Designing a nanobody against FlgA

The target is FlgA, a chaperone for formation of the flagellar basal body P-ring, from an unclassified Roseomonas.

Target sequence, possibly a single domain: RLRLAGRAVPTVPMLVAARRMAAGETLRAADVRLIRVPASRLRPGAAQEAEVVLGQALRRPAAADQPLLLADLVQPVAVERGQTVTMLYQVPGMVLTAQGRAMEAAARGAAVPVMNLHSRLVVQAEVIGPGRVRVGGSR

Starting nanobody: EVQLQASGGGLVQAGGSLRLSCAASRSISSSYSRGWYRQAPGKQRELVASIFPDGTMLYPDSVKGRFAISRDNAENTVYLQMNSLKPEDTAVYYCNTNRGGRTEFWGQGTQVTVSS

Predicted structure:
């Protein structure tokens, strides 16, 4: 039987950029790589779980193999100020659509003022995806 | 113009707790992220906690499990609950509000000192 002598060094996961990335890019699975490093080499503030970084954007550029830092994660912008968006009105039995103009930039899940281009009225809407907002609906 | 006022700092023994508050002078849109940062003498400012508009919370490993960010949008206030404090948590703590890393507002700092 083999007897092992030595000292084991514990390792922890650390996420790094798989390629060079520009500021504002959204992180997808292909853009991140999980590596294991000794705990003493973990970059302070580095993300350690893919779930934390996927779907978020970087506020500044990252080089290939650069650790992904929590401080550099931001919610990606899903609508831009002045962007024409589809407004979804949820009513019983149907969903109505209209064209609107987002009055501010906003990420998915955020409330944003949107001007209905037909009525010219500004309403609060929830960003539900790129170029799409929901008006009213939930209580 | 938004003014952020951080408070709740002080001197505390190791193992103790503090709760920091950051009140805004006026309503802040729900599209803004809220965050807490700290800076010890001679060091760079570092993130301590962040909460995104969708409720996602980020913590560096150095404070995960000990610190908790929360917000009260009706009161335009964000909080940092700090438990199990250590001497290395000694720093000036700043609150921040931003939109996607863009439009940012910073509060004045509040000193937290953790003694052995």
């Amino acid at each position: 039987r083999l007897r092992l002598a030595g000292r084991a060094v514990p390792t922890v996961p650390m996420l790094v950029a798989a390629r060079r990335m520009a500021a504002g890019e959204t992180l997808r699975a292909a853009d991140v790589r999980l590596i294991r490093v000794p705990a003493s080499r973990l970059r302070p503030g580095a993300a350690q779980e893919a779930e934390v970084v996927l779907g978020q954007a970087l506020r500044r550029p990252a080089a290939a193999d650069q650790p992904l830092l929590l401080a550099d994660l931001v919610q990606p912008v899903a609508v831009e100020r002045g962007q024409t968006v589809t407004m979804l009105y949820q009513v019983p039995g149907m969903v109505l659509t209209a064209q609107g103009r987002a009055m501010e930039a906003a990420a998915r899940g955020a409330a944003v003022p949107v001007m209905n281009l037909h009525s010219r009225l500004v309403v609060q809407a929830e960003v539900i995806g790129p170029g799409r907002v929901r008006v009213g609906g939930s209580r | 113009e938004v003014q952020l006022q951080a408070s709740g700092g002080g001197l505390v023994q190791a193992g103790g707790s503090l709760r920091l508050s950051c009140a805004a002078s006026r309503s802040i849109s729900s599209s803004y992220s809220r965050g807490w940062y700290r800076q010890a003498p001679g060091k760079q400012r570092e993130l301590v906690a962040s909460i995104f508009p969708d409720g996602t919370m980020l913590y560096p490993d150095s404070v995960k499990g000990r610190f908790a960010i929360s917000r009260d949008n009706a009161e335009n206030t964000v909080y940092l609950q700090m438990n199990s404090l250590k001497p290395e948590d000694t720093a000036v703590y700043y609150c921040n509000t931003n939109r996607g890393g863009r439009t940012e507002f910073w509060g004045q700092g509040t000193q937290v000192t953790v003694s052995s």

Both chains are numbered sequentially, without an antibody numbering scheme. All structures and binding outcomes here are computed, and none has been measured.

The starting binder rests Phe52, Asp54 and Leu58 of its CDR2 loop against target residues Leu73 to Gln75, while its framework Leu47 covers target Leu70 and Ala71. Its CDR3 loop supplies salt bridges: Arg99 to target Glu104, Arg102 to target Glu80, and the binder's own Glu104 to target Arg59. Every replacement is made in the binder, and each variant is compared with the template, the best design so far.

1. Problem: Binder Glu104 pairs with target Arg59. What does p.Glu104Gly do? Solution: The variant comes out far behind in the prediction, and the template stays. It cannot be placed reliably on the target, probably because glycine gives up the salt bridge and loosens the loop.

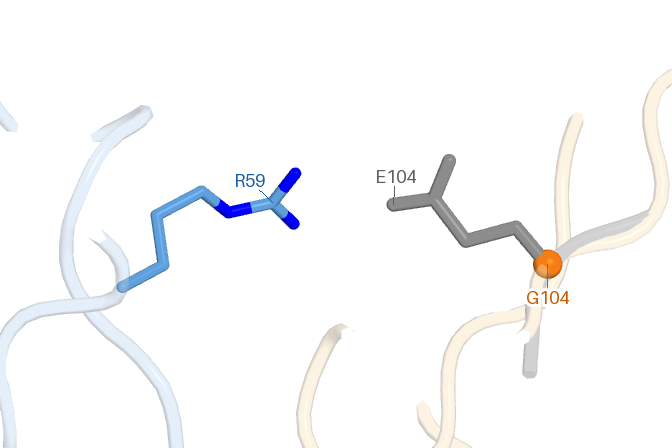
The p.Glu104Gly replacement beside target Arg59, overlaid on the template's pose, with the old residue gray, the new one orange and the target blue. Dashes in these pictures mark polar contacts in a single prediction; only those that persist from model to model count as bonds in the text.

2. Problem: Binder Asp54 lies against target Gln75 and hydrogen-bonds to it. How does p.Asp54Pro fare? Solution: It falls behind in the prediction, with no dependable binding arrangement. Proline cannot make that side-chain bond, and its ring may also distort the CDR2 turn.

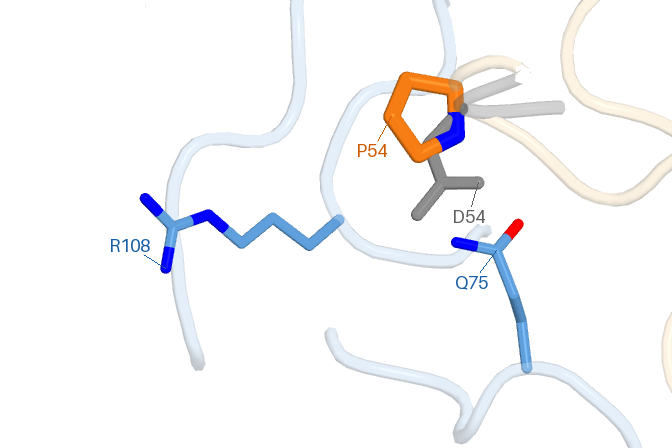
The p.Asp54Pro replacement on the template's pose, with target Gln75 and Arg108.

3. Problem: Binder Thr56 in CDR2 only grazes target Gln56. What follows from p.Thr56Gln? Solution: The prediction puts this variant far behind, and its position on the target is uncertain. So slight an original contact does not explain the size of the loss.

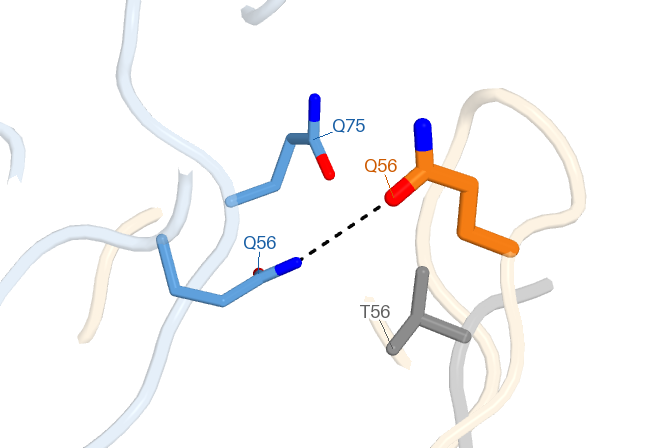
The p.Thr56Gln replacement with target Gln56 and Gln75.

4. Problem: Binder Arg102 forms a salt bridge with target Glu80. Where does p.Arg102Pro leave the design? Solution: It comes out behind in the prediction. No reliable complex emerges, plausibly because proline removes the positive charge and constrains the CDR3 backbone.

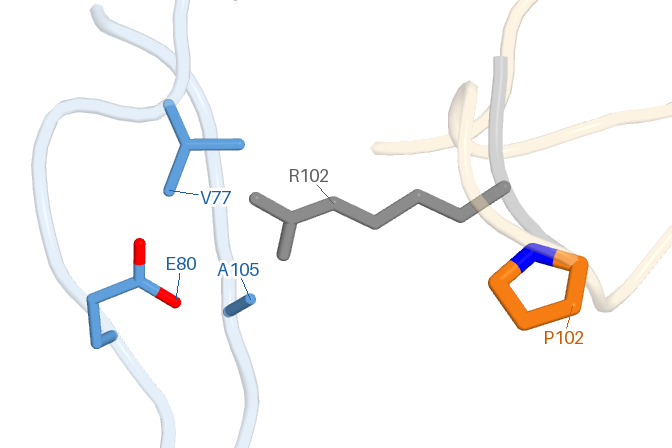
The p.Arg102Pro replacement on the template's pose, with target Val77, Glu80 and Ala105.

5. Problem: Binder Arg99 lies along target Glu104 and pairs with its charge. What is the effect of p.Arg99Thr? Solution: The variant comes out ahead in the prediction and becomes the template. Thr99 lightly brushes target Gln75, Ala105 and Ala106. Binder Ser33 gains a hydrogen bond to target Gln75, and binder Arg102 settles against target Ala105. Meanwhile, binder Asp54 lets go of Gln75, and binder Ser30 loses its bond to the backbone of target Ala111. A compact side chain may let the loops reseat in a way that outweighs the lost salt bridge.

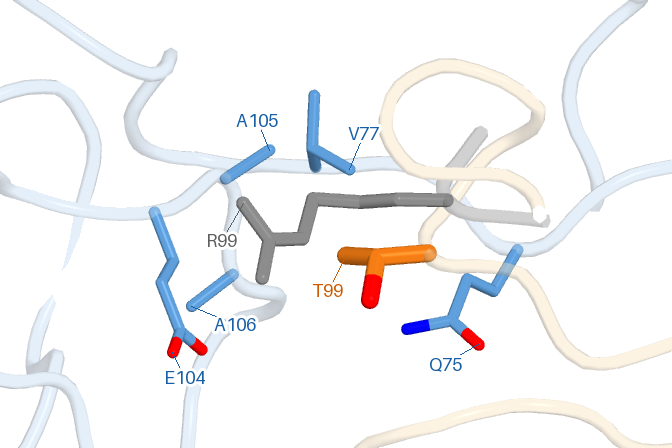
The p.Arg99Thr replacement with target Gln75, Glu104, Ala105 and Ala106.

6. Problem: Binder Thr103 makes marginal contact with target Ala105. How does p.Thr103Val compare? Solution: It lands far behind in the prediction, without a trustworthy placement. Valine has nearly the shape of threonine but lacks its hydroxyl, so that polar group may help support CDR3, although the target contacts do not show this.

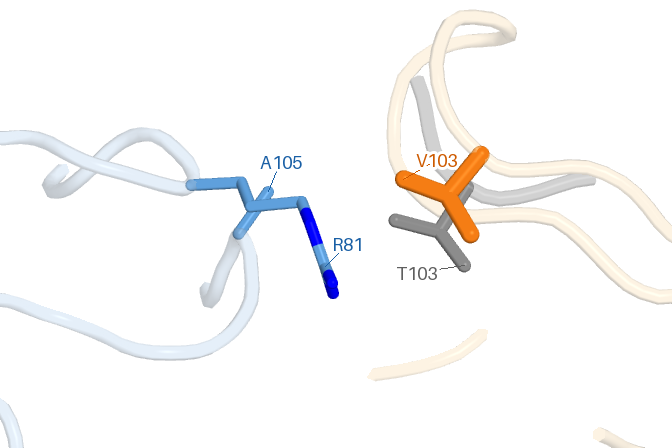
The p.Thr103Val replacement on the template's pose, with target Arg81 and Ala105.

7. Problem: Binder Thr99 sits just within reach of target Gln75, Ala105 and Ala106. What happens with p.Thr99Tyr? Solution: In the prediction this variant trails far behind, so threonine stays. No convincing fit is found. Since threonine outperforms both arginine and tyrosine, the site probably has little room for a large side chain.

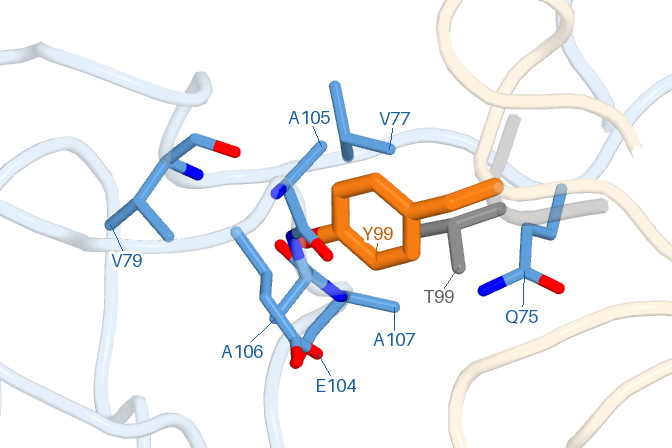
The p.Thr99Tyr replacement on the template's pose, with target Gln75, Val77 and Glu104 to Ala107.

8. Problem: Binder Gly100 in CDR3 skims target Val74, Gln75 and Val77. What does p.Gly100Trp bring? Solution: The design comes out far behind in the prediction and has no well-defined docking position. The large indole ring may crowd this stretch of the target, or the loop may need backbone angles that favor glycine.

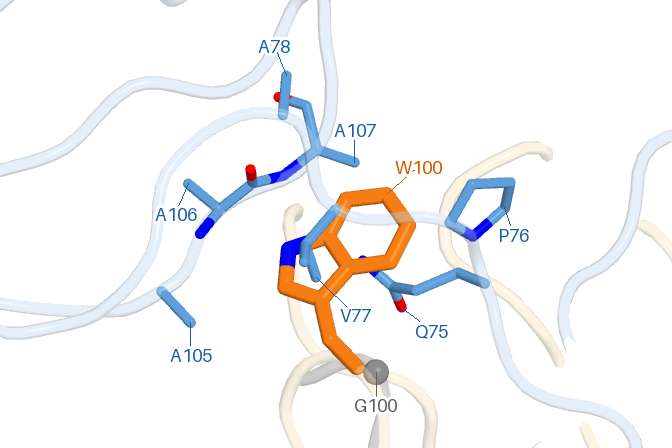
The p.Gly100Trp replacement on the template's pose, with target Gln75 to Ala78 and Ala105 to Ala107.

9. Problem: With binder Gly100 still close to target Val74, Gln75 and Val77, how does p.Gly100Tyr do? Solution: It too finishes far behind in the prediction, again with an uncertain placement. A smaller ring carrying a hydroxyl does not rescue the fit, which supports a need for little bulk or a flexible backbone.

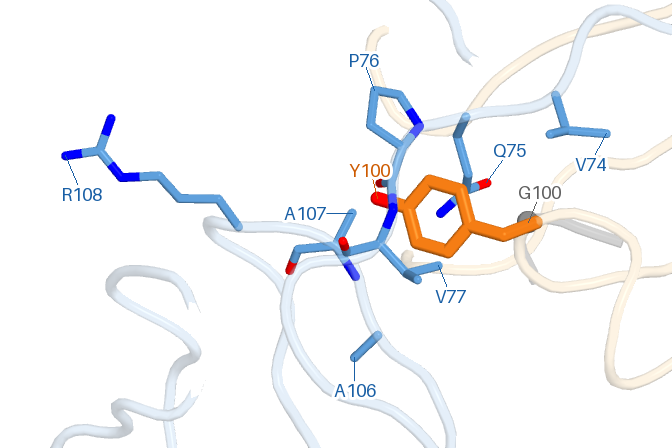
The p.Gly100Tyr replacement on the template's pose, with target Val74 to Val77 and Ala106 to Arg108.

10. Problem: In the current template, binder Pro53 leans on target Gln75. What results from p.Pro53Gly? Solution: The prediction places the variant ahead, and Gly53 is carried forward with Thr99. The backbone of Gly53 hydrogen-bonds to target Gln75, while binder Ser33 loses its bond to that residue. Removing the proline ring frees a backbone NH and lets the turn adjust, either of which could suit the glutamine's polar amide.

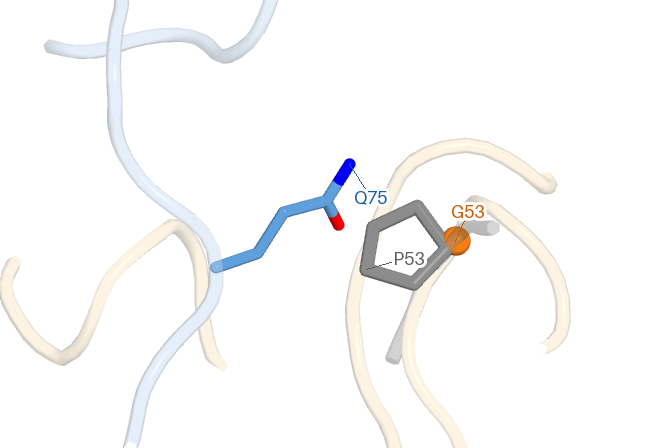
The p.Pro53Gly replacement with target Gln75.

11. Problem: Binder Phe52 nestles against target Gln56, Val74 and Gln75. What does p.Phe52Tyr change? Solution: This variant comes out ahead in the prediction and is the new template. Tyr52 keeps the ring contacts and adds a hydrogen bond to target Gln56. Binder Ser33 regains its bond to target Gln75, and framework Tyr37 now meets target Ala71. The likely advantage is a hydroxyl that finds a polar partner without sacrificing packing.

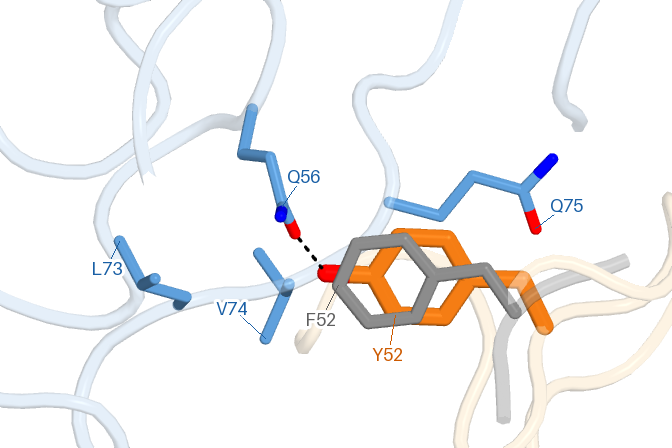
The p.Phe52Tyr replacement with target Gln56, Leu73, Val74 and Gln75.

12. Problem: Binder Asn98 in CDR3 has only glancing contact with target Arg59 and Val74. How does p.Asn98Ile turn out? Solution: It drops far behind in the prediction. Ile98 makes the same faint contacts, but binder Arg102 loses its salt bridge to target Glu80 and lies against target Val74. Binder Ser33 and Tyr37 also lose their respective contacts with target Gln75 and Ala71. The branched, nonpolar side chain seems to act indirectly, perhaps by reshaping CDR3.

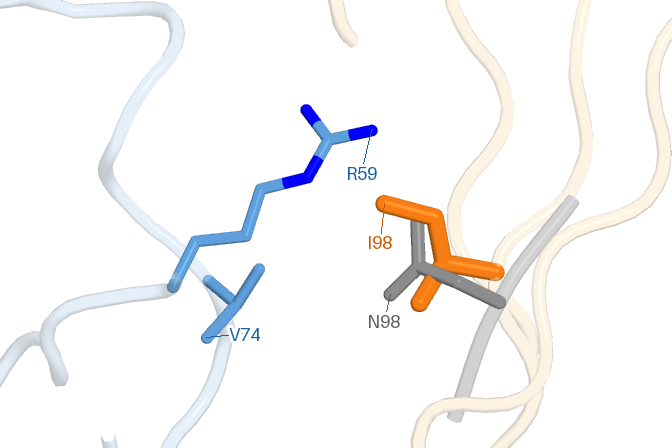
The p.Asn98Ile replacement with target Arg59 and Val74.

13. Problem: Binder Gly55 in CDR2 has no consistent partner on the target. What comes of p.Gly55Asp? Solution: The variant ends up behind in the prediction. Asp55 finds no partner either, but other contacts shift. Binder Ser31 moves from target Ala110 to Ala106 and Ala107, binder Ser33 switches its bond to the backbone of target Gln75, and binder Arg102 leaves target Ala105. Glycine may permit a turn that positions the neighboring loops.

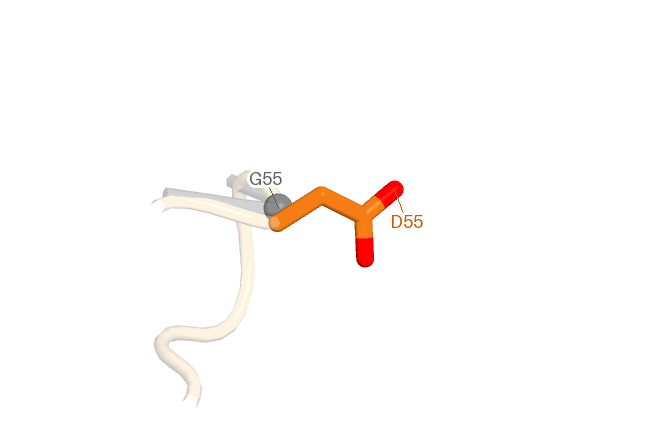
The p.Gly55Asp replacement, with no target residue near enough to draw.

14. Problem: Binder Tyr52 contacts target Gln56, Val74 and Gln75 and hydrogen-bonds to Gln56. Where does p.Tyr52Thr stand? Solution: The prediction leaves it far behind, unable to settle on a binding arrangement. Threonine has a hydroxyl but is probably too short to cover the surface that either aromatic ring reaches.

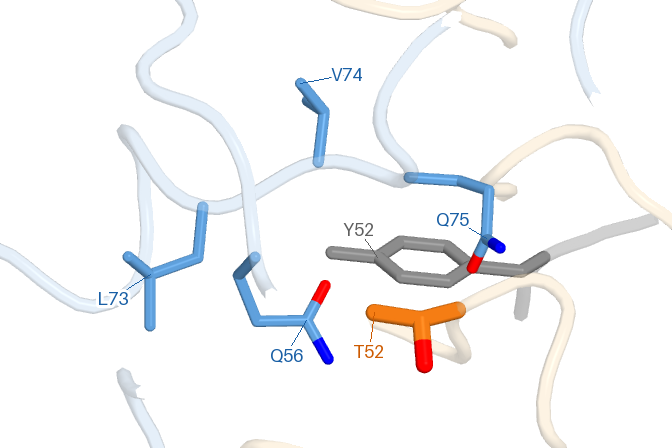
The p.Tyr52Thr replacement with target Gln56, Leu73, Val74 and Gln75.

15. Problem: Binder Tyr59 makes no lasting contact with the target. What is the result of p.Tyr59Phe? Solution: The variant comes out about level in the prediction, and the template keeps tyrosine. Phe59 just reaches target Leu70, and the missing hydroxyl appears to matter little at this edge of the interface.

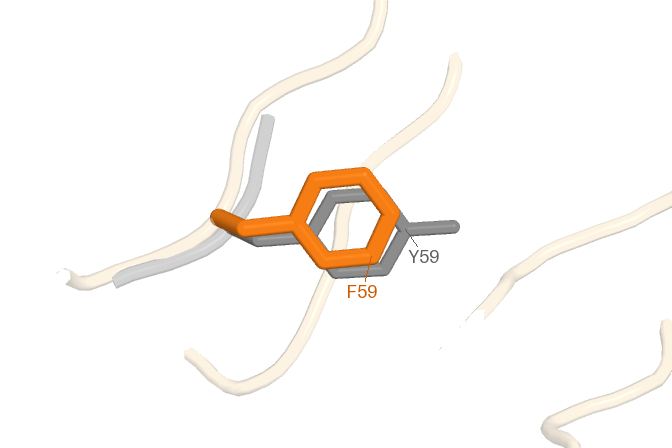
The p.Tyr59Phe replacement, with no target residue within drawing range.

16. Problem: Binder Arg102 pairs with target Glu80 and rests on target Ala105. How does p.Arg102Tyr perform? Solution: It comes out far behind in the prediction, with no credible placement. Tyrosine and proline are very different, yet both lose ground here, suggesting that the positive charge facing Glu80 matters.

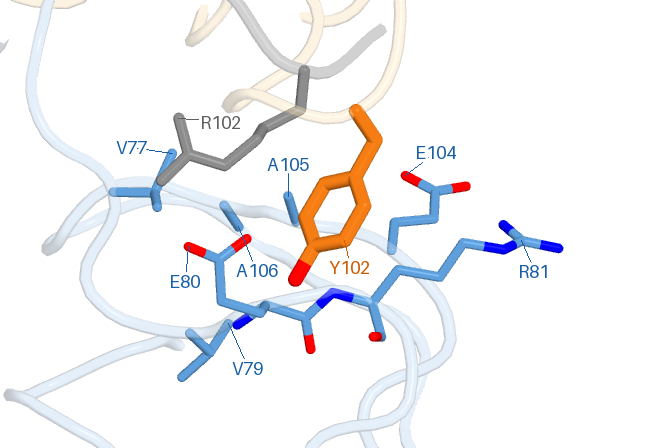
The p.Arg102Tyr replacement on the template's pose, with target Val77, Glu80, Arg81 and Ala105.

The best design overall is p.Pro53Gly + p.Phe52Tyr + p.Arg99Thr, reached in variant 11. It comes out far ahead of the start in the prediction, and its modelled interface is moderately confident.

Final nanobody: EVQLQASGGGLVQAGGSLRLSCAASRSISSSYSRGWYRQAPGKQRELVASIYGDGTMLYPDSVKGRFAISRDNAENTVYLQMNSLKPEDTAVYYCNTNTGGRTEFWGQGTQVTVSS

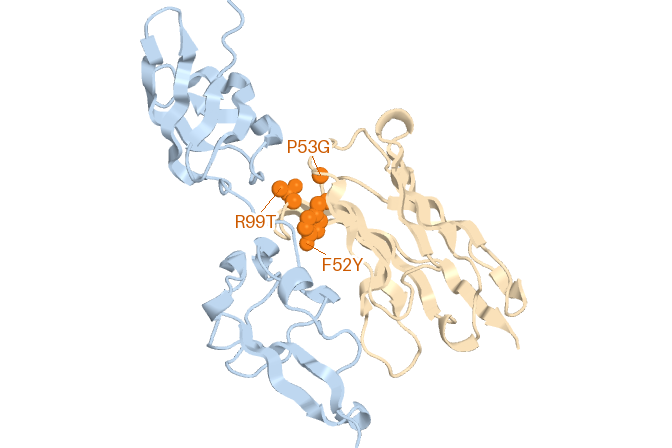
The final complex, with the target pale blue, the binder pale orange and the side chains that differ from the start as orange spheres.

Against this target, the predictions favor an aromatic ring at binder position 52, preferably tyrosine, which covers target Val74 and Gln75 and bonds to target Gln56. They favor polar partners for Gln75, supplied by binder Ser33 and the Gly53 backbone, and a compact Thr99 against target Ala105. Complementary charges flank these contacts, with binder Arg102 facing target Glu80 and binder Glu104 facing target Arg59.

Binder Leu47, Leu58 and Tyr37 cover the nonpolar target patch of Leu70, Ala71 and Leu73. Binder Tyr37 and Gln44 also hydrogen-bond to target Arg59 and Arg43, respectively, and binder Ser31 touches target Ala110. These binder positions, like Ser33, are untested by replacement.

The predictions disfavor removing the binder's charges at 102 and 104, losing the ring at 52, placing bulky residues at 99 or 100, and putting proline at 54. They also favor keeping binder Gly55, Thr56, Asn98 and Thr103, where the replacements tried are costly even though these residues have little or no contact with the target.